# Side-chain swaps in a minibinder against a Eubacterium anti-sigma factor antagonist

The surface that the binder covered on its target, an anti-sigma factor antagonist from Eubacterium, was built mostly from helices, with contributions from nearby loops. It mixed the nonpolar side chains of isoleucine, leucine, valine and methionine with serine and threonine hydroxyls and the positive charges of arginine and lysine. Every structure and binding effect described here was computed, not measured.

Target sequence: MTITTTAKENTLYVALEGRIDTISGPQLERELSGAIDNIDTLILNLEKIDYVSSAGIRAMLSLHKKMAAKKGSMKLQNLNNSVLSVLKMTKLDSIFCVD

Starting minibinder, 94 residues: SLSAVAAALASLAPLLYSMSVEEAKKEAEKFLKEKGVEYVSKKATPKEADKVEEEYNAMFVMSLSPDGSEFLETFLYKDKDGKIEARLFIIEKQ

The starting binder laid its strands across target Ser54, Ile57, Arg58 and Leu61. Its third helix brought acidic side chains to target Thr22, Ser54 and Arg58, and its first helix reached target Thr90. In each round, a script chose one or more swaps and applied them to the running best.

## Round 1: I91R

Binder Ile91, in the fourth strand, rested against target Arg58 and was swapped for arginine. Against the running best, the I91R variant lost on predicted affinity and was dropped. No reliable binding arrangement emerged, so repulsion between the two arginines was only a plausible explanation.

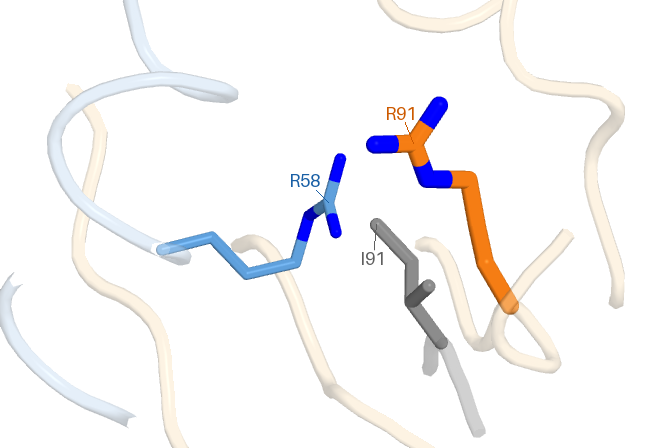
I91R beside target Arg58, with the old side chain in gray, the new one in orange and the target's residues in blue. These views use one predicted model apiece and draw its polar contacts as dashes; a bond that most other predictions lack is treated as absent in the text.

## Round 2: I91V

The same isoleucine beside target Arg58 was shortened to valine. In the predictions, I91V likely tied with the running best on binding, and it was not kept. Valine made no lasting target contact, and binder Met62 and Glu73 loosened their hold on target Leu61 and Ser54, respectively. Packing from position 91 apparently contributed little.

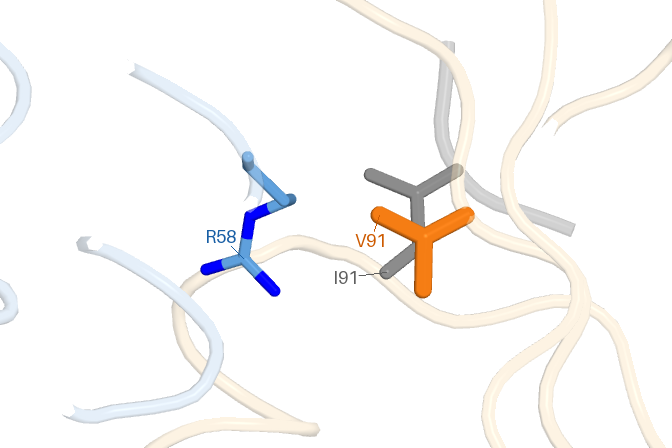
I91V beside target Arg58.

## Round 3: F60L+E73M

Binder Phe60, in the second strand, touched target Ser53, Ser54, Ile57, Val86 and Thr90. Binder Glu73, in the third, hydrogen-bonded to target Ser54 and formed a salt bridge with Arg58. Swapping them for leucine and methionine was predicted to hinder binding, and the starting design stayed. The complex could not be modelled with confidence. Loss of the ring, the charge or both may have been responsible.

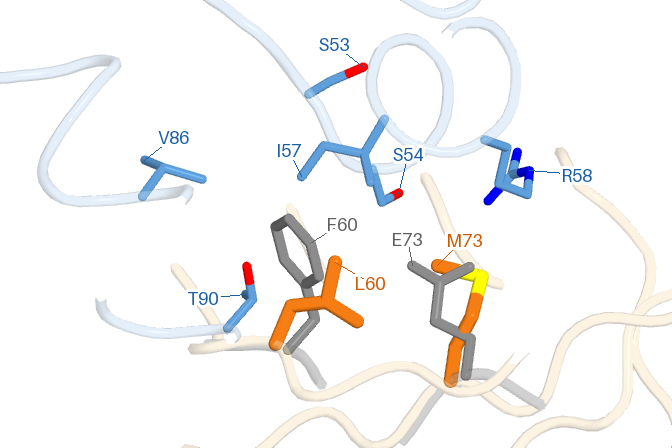
F60L+E73M with target Ser53, Ser54, Ile57, Arg58, Val86 and Thr90.

## Round 4: M59F

Binder Met59, in the second strand, lay against target Met89 and became phenylalanine. As modelled, the M59F variant was probably the stronger binder, and it became the running best. The ring reached both Met89 and Thr90 of the target, suggesting that a broad, rigid side chain covered this patch better. Elsewhere, binder Pro14 met target Lys91, while binder Ala10 and Phe60 gave up some packing.

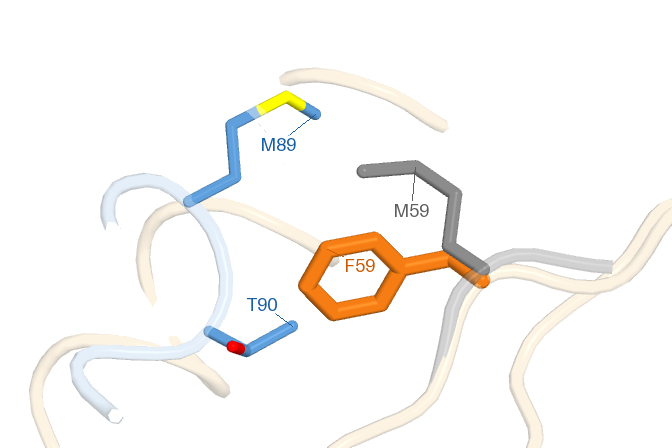
M59F with target Met89 and Thr90.

## Round 5: M62I

Binder Met62, further along that strand, spanned target Ser54, Ile57, Arg58 and Leu61. With the running best as the baseline, M62I raised computed affinity and was carried forward. Isoleucine retained only Arg58 and Leu61, so added contact did not explain the gain. Its β-branched side chain may have steadied the strand and had less flexibility to lose on binding.

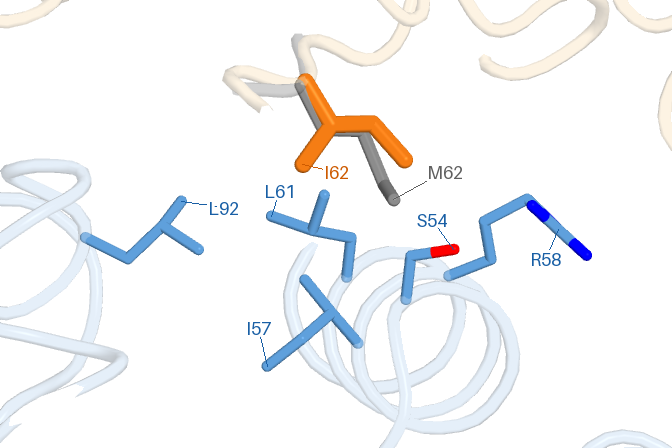
M62I with target Ser54, Ile57, Arg58 and Leu61.

## Round 6: E53S

Binder Glu53, in the third helix, hydrogen-bonded to both the backbone and the side chain of target Ser54. Predicted affinity for the E53S variant went down sharply, and glutamate stayed. Serine only grazed Ser54, probably being too short to replace the carboxylate as a hydrogen-bond acceptor.

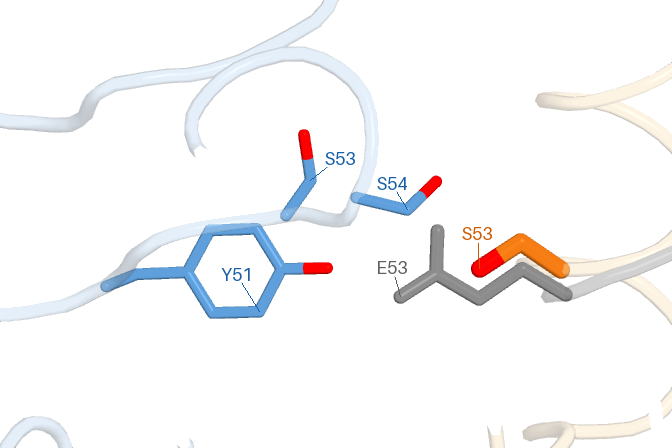
E53S with target Tyr51, Ser53 and Ser54.

## Round 7: V61H

Binder Val61, a second-strand residue with no persistent target contact, became histidine. Against the running best, the V61H variant lost on computed affinity and was set aside. Histidine brushed target Thr90, and binder Ile62 picked up target Ser54 and Ile57. These contacts did not explain the loss; valine may simply have suited the strand better.

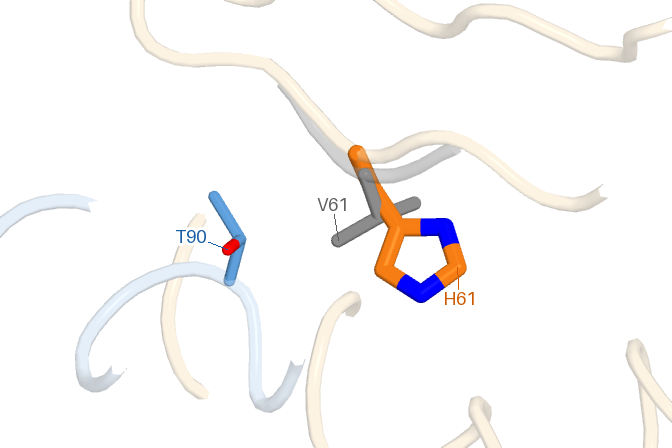
V61H near target Thr90.

## Round 8: P14L+D50E

Binder Pro14, in the first helix, touched target Lys91. Binder Asp50, in the third, hydrogen-bonded to target Thr22 and paired with the charge of Arg58. Against the running best, P14L+D50E likely won on modelled binding, and both swaps were kept.

Leucine reached target Lys91, Ser94 and Ile95, while glutamate held Thr22 without the salt bridge. Binder Ala10 regained target Thr90, and binder Tyr17 traded a hydrogen bond to that residue's backbone for packing against target Leu61. Broader nonpolar contact was a plausible cause, although this round could not separate the swaps.

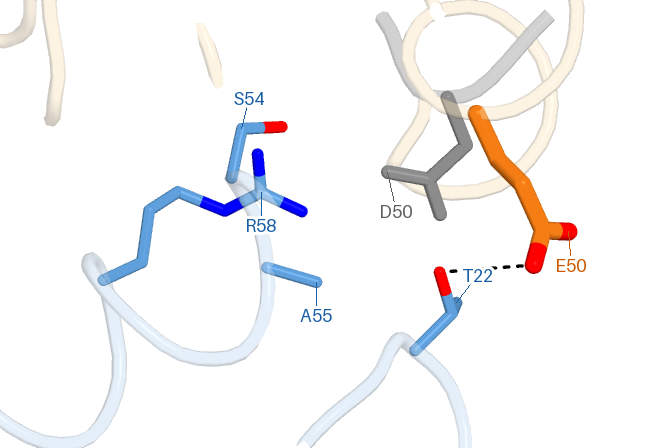
D50E with target Thr22, Ser54, Ala55 and Arg58.

## Round 9: R87K

Binder Arg87, in the fourth strand, had no regular partner on the target. For this binder, R87K was predicted to be binding-neutral, and arginine was retained. Lysine also stayed clear of the target, and preserving the charge there presumably changed little.

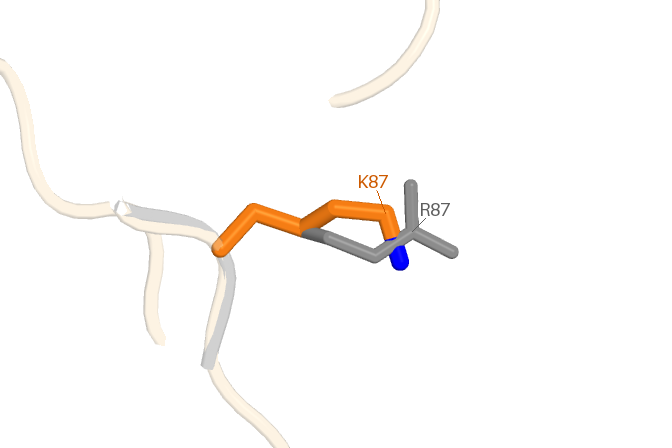
R87K, with no target residue near enough to draw.

## Round 10: S63V

Binder Ser63 sat in the second strand without engaging the target. Versus the running best, the S63V variant was computed to be the stronger binder, and it took over. Valine made no stable target contact either, so the benefit was probably indirect. Its preference for strands may have helped position its binder neighbours, Ile62 and Leu64.

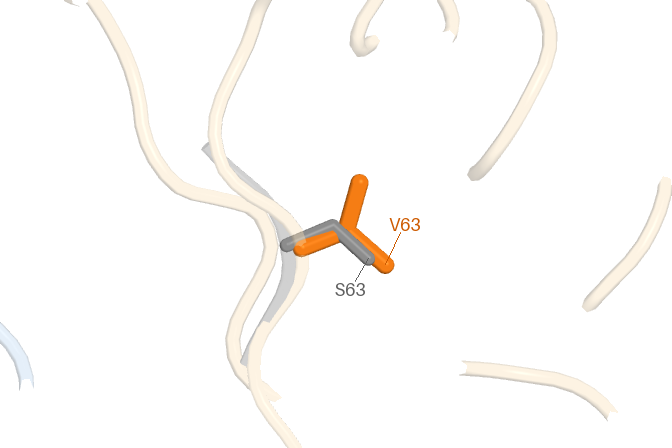
S63V, with no target residue within drawing range.

## Round 11: L14I

Binder Leu14, lying against target Lys91, Ser94 and Ile95, was swapped for its isomer. L14I kept predicted affinity at about the baseline of the running best, and leucine stayed. Isoleucine held Lys91 and Ile95 but not Ser94, while binder Ser11 also met target Lys91. Either branching pattern seemed to supply enough nonpolar bulk.

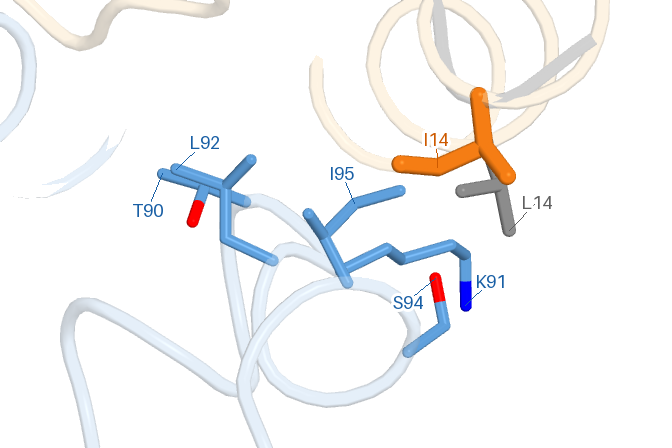
L14I with target Thr90, Lys91, Leu92, Ser94 and Ile95.

## Round 12: L14P

Binder Leu14, with those same contacts, was returned to proline. Predicted affinity for the L14P variant fell steeply, and the swap was rejected. Proline reached only target Lys91. Binder Ala10 left target Thr90, and binder Tyr17 went back from target Leu61 to its earlier hydrogen bond. This isolated the value of leucine, which probably came from its reach toward target Ile95 and its better fit in a helix.

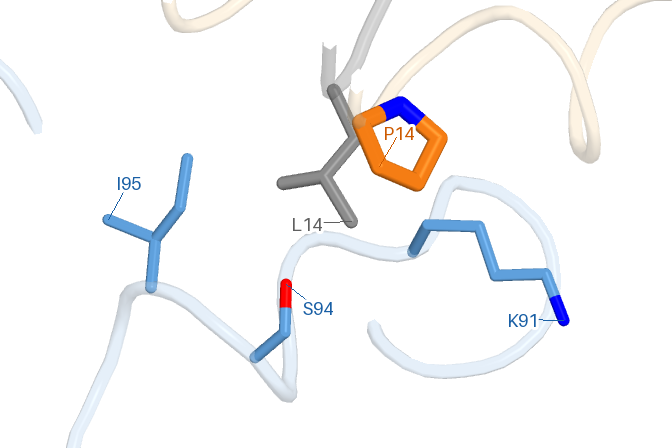
L14P with target Lys91, Ser94 and Ile95.

## Round 13: E73K

Binder Glu73, which linked target Ser54 and Arg58, had its charge reversed. Against the running best, the E73K variant lost heavily on predicted affinity and was discarded. Lysine still hydrogen-bonded to Ser54, but the salt bridge vanished and packing shifted elsewhere. Replacing an attraction to Arg58 with a like charge was the likely cost.

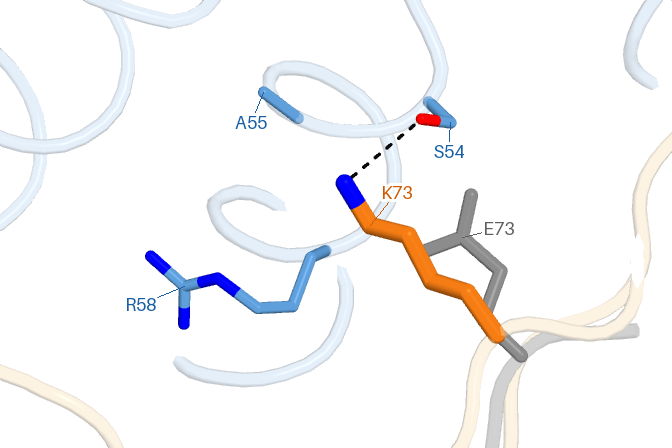
E73K with target Ser54, Ala55 and Arg58.

## Round 14: F60E

Binder Phe60, by now resting on target Ser54, Ile57 and Val86, became glutamate. In the predictions, F60E likely lost on binding by a wide margin, so phenylalanine remained. Glutamate touched only Ser54, and binder Leu14, Ile91 and Lys93 also shed contacts. A carboxylate, costly to strip of water, was presumably a poor cover for target Ile57 and Val86.

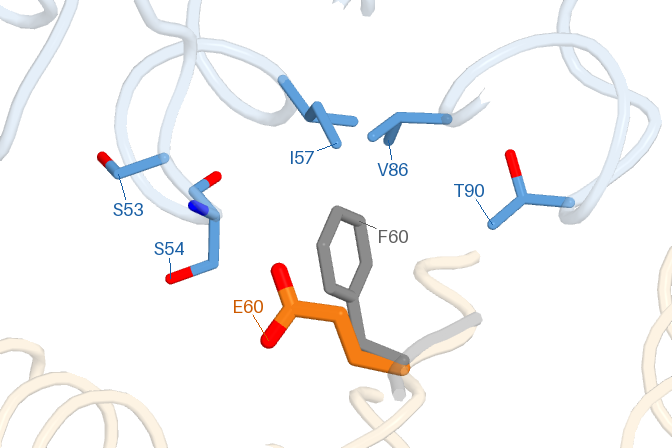
F60E with target Ser53, Ser54, Ile57, Val86 and Thr90.

## Round 15: E50D+F59M

Binder Glu50, bonded to target Thr22, and binder Phe59, against target Met89 and Thr90, reverted to their starting residues. E50D+F59M was expected to hinder binding and was not adopted. Aspartate recovered the salt bridge to target Arg58, while methionine lost Thr90. The result agreed with the advantage of phenylalanine in round 4, but left the separate effect of position 50 unresolved.

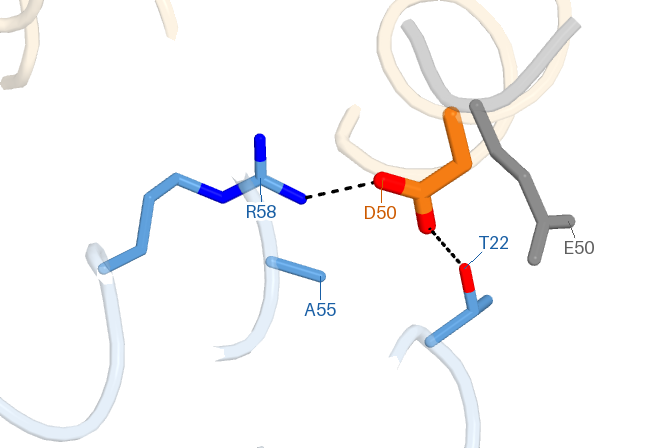
E50D with target Thr22, Ala55 and Arg58.

## Round 16: F75N

Binder Phe75, in the third strand, made only glancing contact with target Ser54. Versus the running best, the F75N variant was modelled as much the weaker binder and was dropped. Asparagine had no sustained target contact, and binder Phe71 slipped off target Leu61. So little direct contact could hardly explain the loss; the ring may instead have supported the binder's own structure.

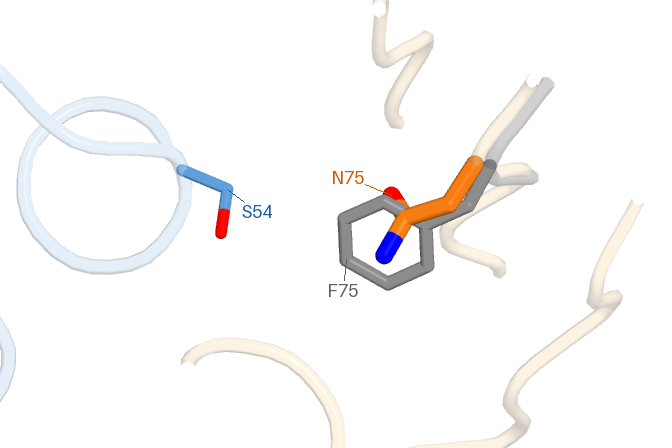
F75N near target Ser54.

## Round 17: P66E+K93Y

Both swaps fell in binder loops. Pro66 hydrogen-bonded through its backbone to target Lys65, while binder Lys93 formed a salt bridge with target Glu29, touched Ser62 and lay near the like charge of Lys66. With the running best as the baseline, P66E+K93Y greatly lowered computed affinity, and neither swap was kept.

Glutamate found no steady partner, and tyrosine settled against target Arg58, which binder Ile91 no longer touched. A loosened loop or the lost salt bridge could each have contributed.

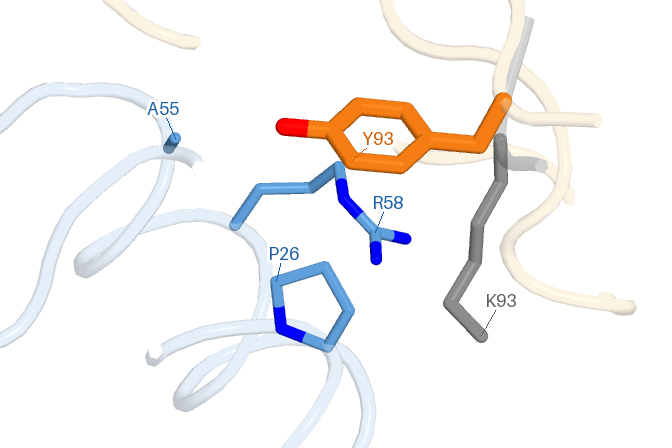
K93Y with target Pro26, Ala55 and Arg58, the old binder superimposed on the new pose.

## Round 18: L64E

Binder Leu64, in the second strand, leaned on target Leu61 and Lys65. Predicted affinity for the L64E variant went down, and leucine stayed. Glutamate touched the same residues but formed no salt bridge with Lys65, and binder Lys93 lost its pairing with target Glu29. This spot seemed to favor nonpolar packing despite the nearby positive charge.

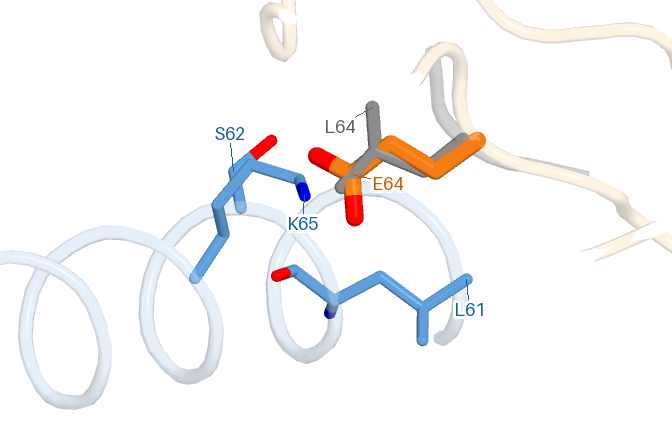
L64E with target Leu61, Ser62 and Lys65.

## The resulting design: P14L+D50E+M59F+M62I+S63V

The best design overall was the one reached in round 10. Its interface was modelled with confidence, and its predicted binding was far better than that of the start.

Final sequence: SLSAVAAALASLALLLYSMSVEEAKKEAEKFLKEKGVEYVSKKATPKEAEKVEEEYNAFFVIVLSPDGSEFLETFLYKDKDGKIEARLFIIEKQ

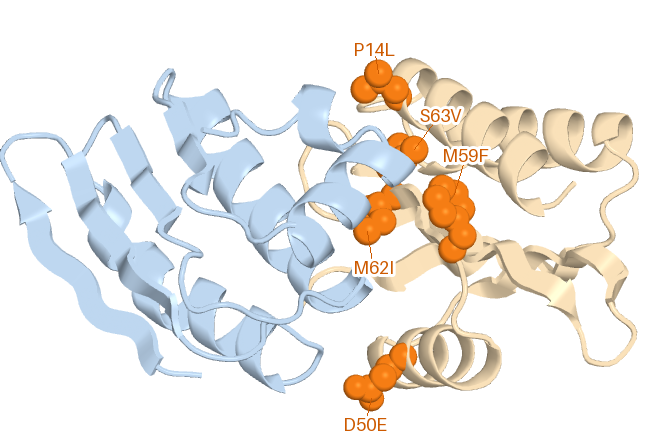
The whole final complex, with the target in pale blue, the binder in pale orange and the side chains that differ from the start as orange spheres.

## What the target wants from a binder

The predictions favored acidic side chains directed at target Ser54 and Arg58. Binder Glu53 supplied hydrogen bonds to the serine, and binder Glu73 engaged both residues. At binder position 50, either acid held target Thr22, and neither was tested alone against the other.

Around these polar contacts, the predictions favored nonpolar cover: binder Phe60 over target Ile57 and Val86, binder Phe59 over target Met89 and Thr90, binder Ile62 and Leu64 along target Leu61, and leucine or isoleucine at binder position 14 toward target Ile95. They also preferred valine at binder positions 61 and 63 and phenylalanine at 75, probably as structural support.

The binder changes to avoid, by the same predictions, were a positive charge at 73 or 91 near target Arg58, a carboxylate at 60 or 64, a short serine at 53, proline at 14, and the joint swap P66E+K93Y, which gave up loop contacts with target Lys65 and Glu29.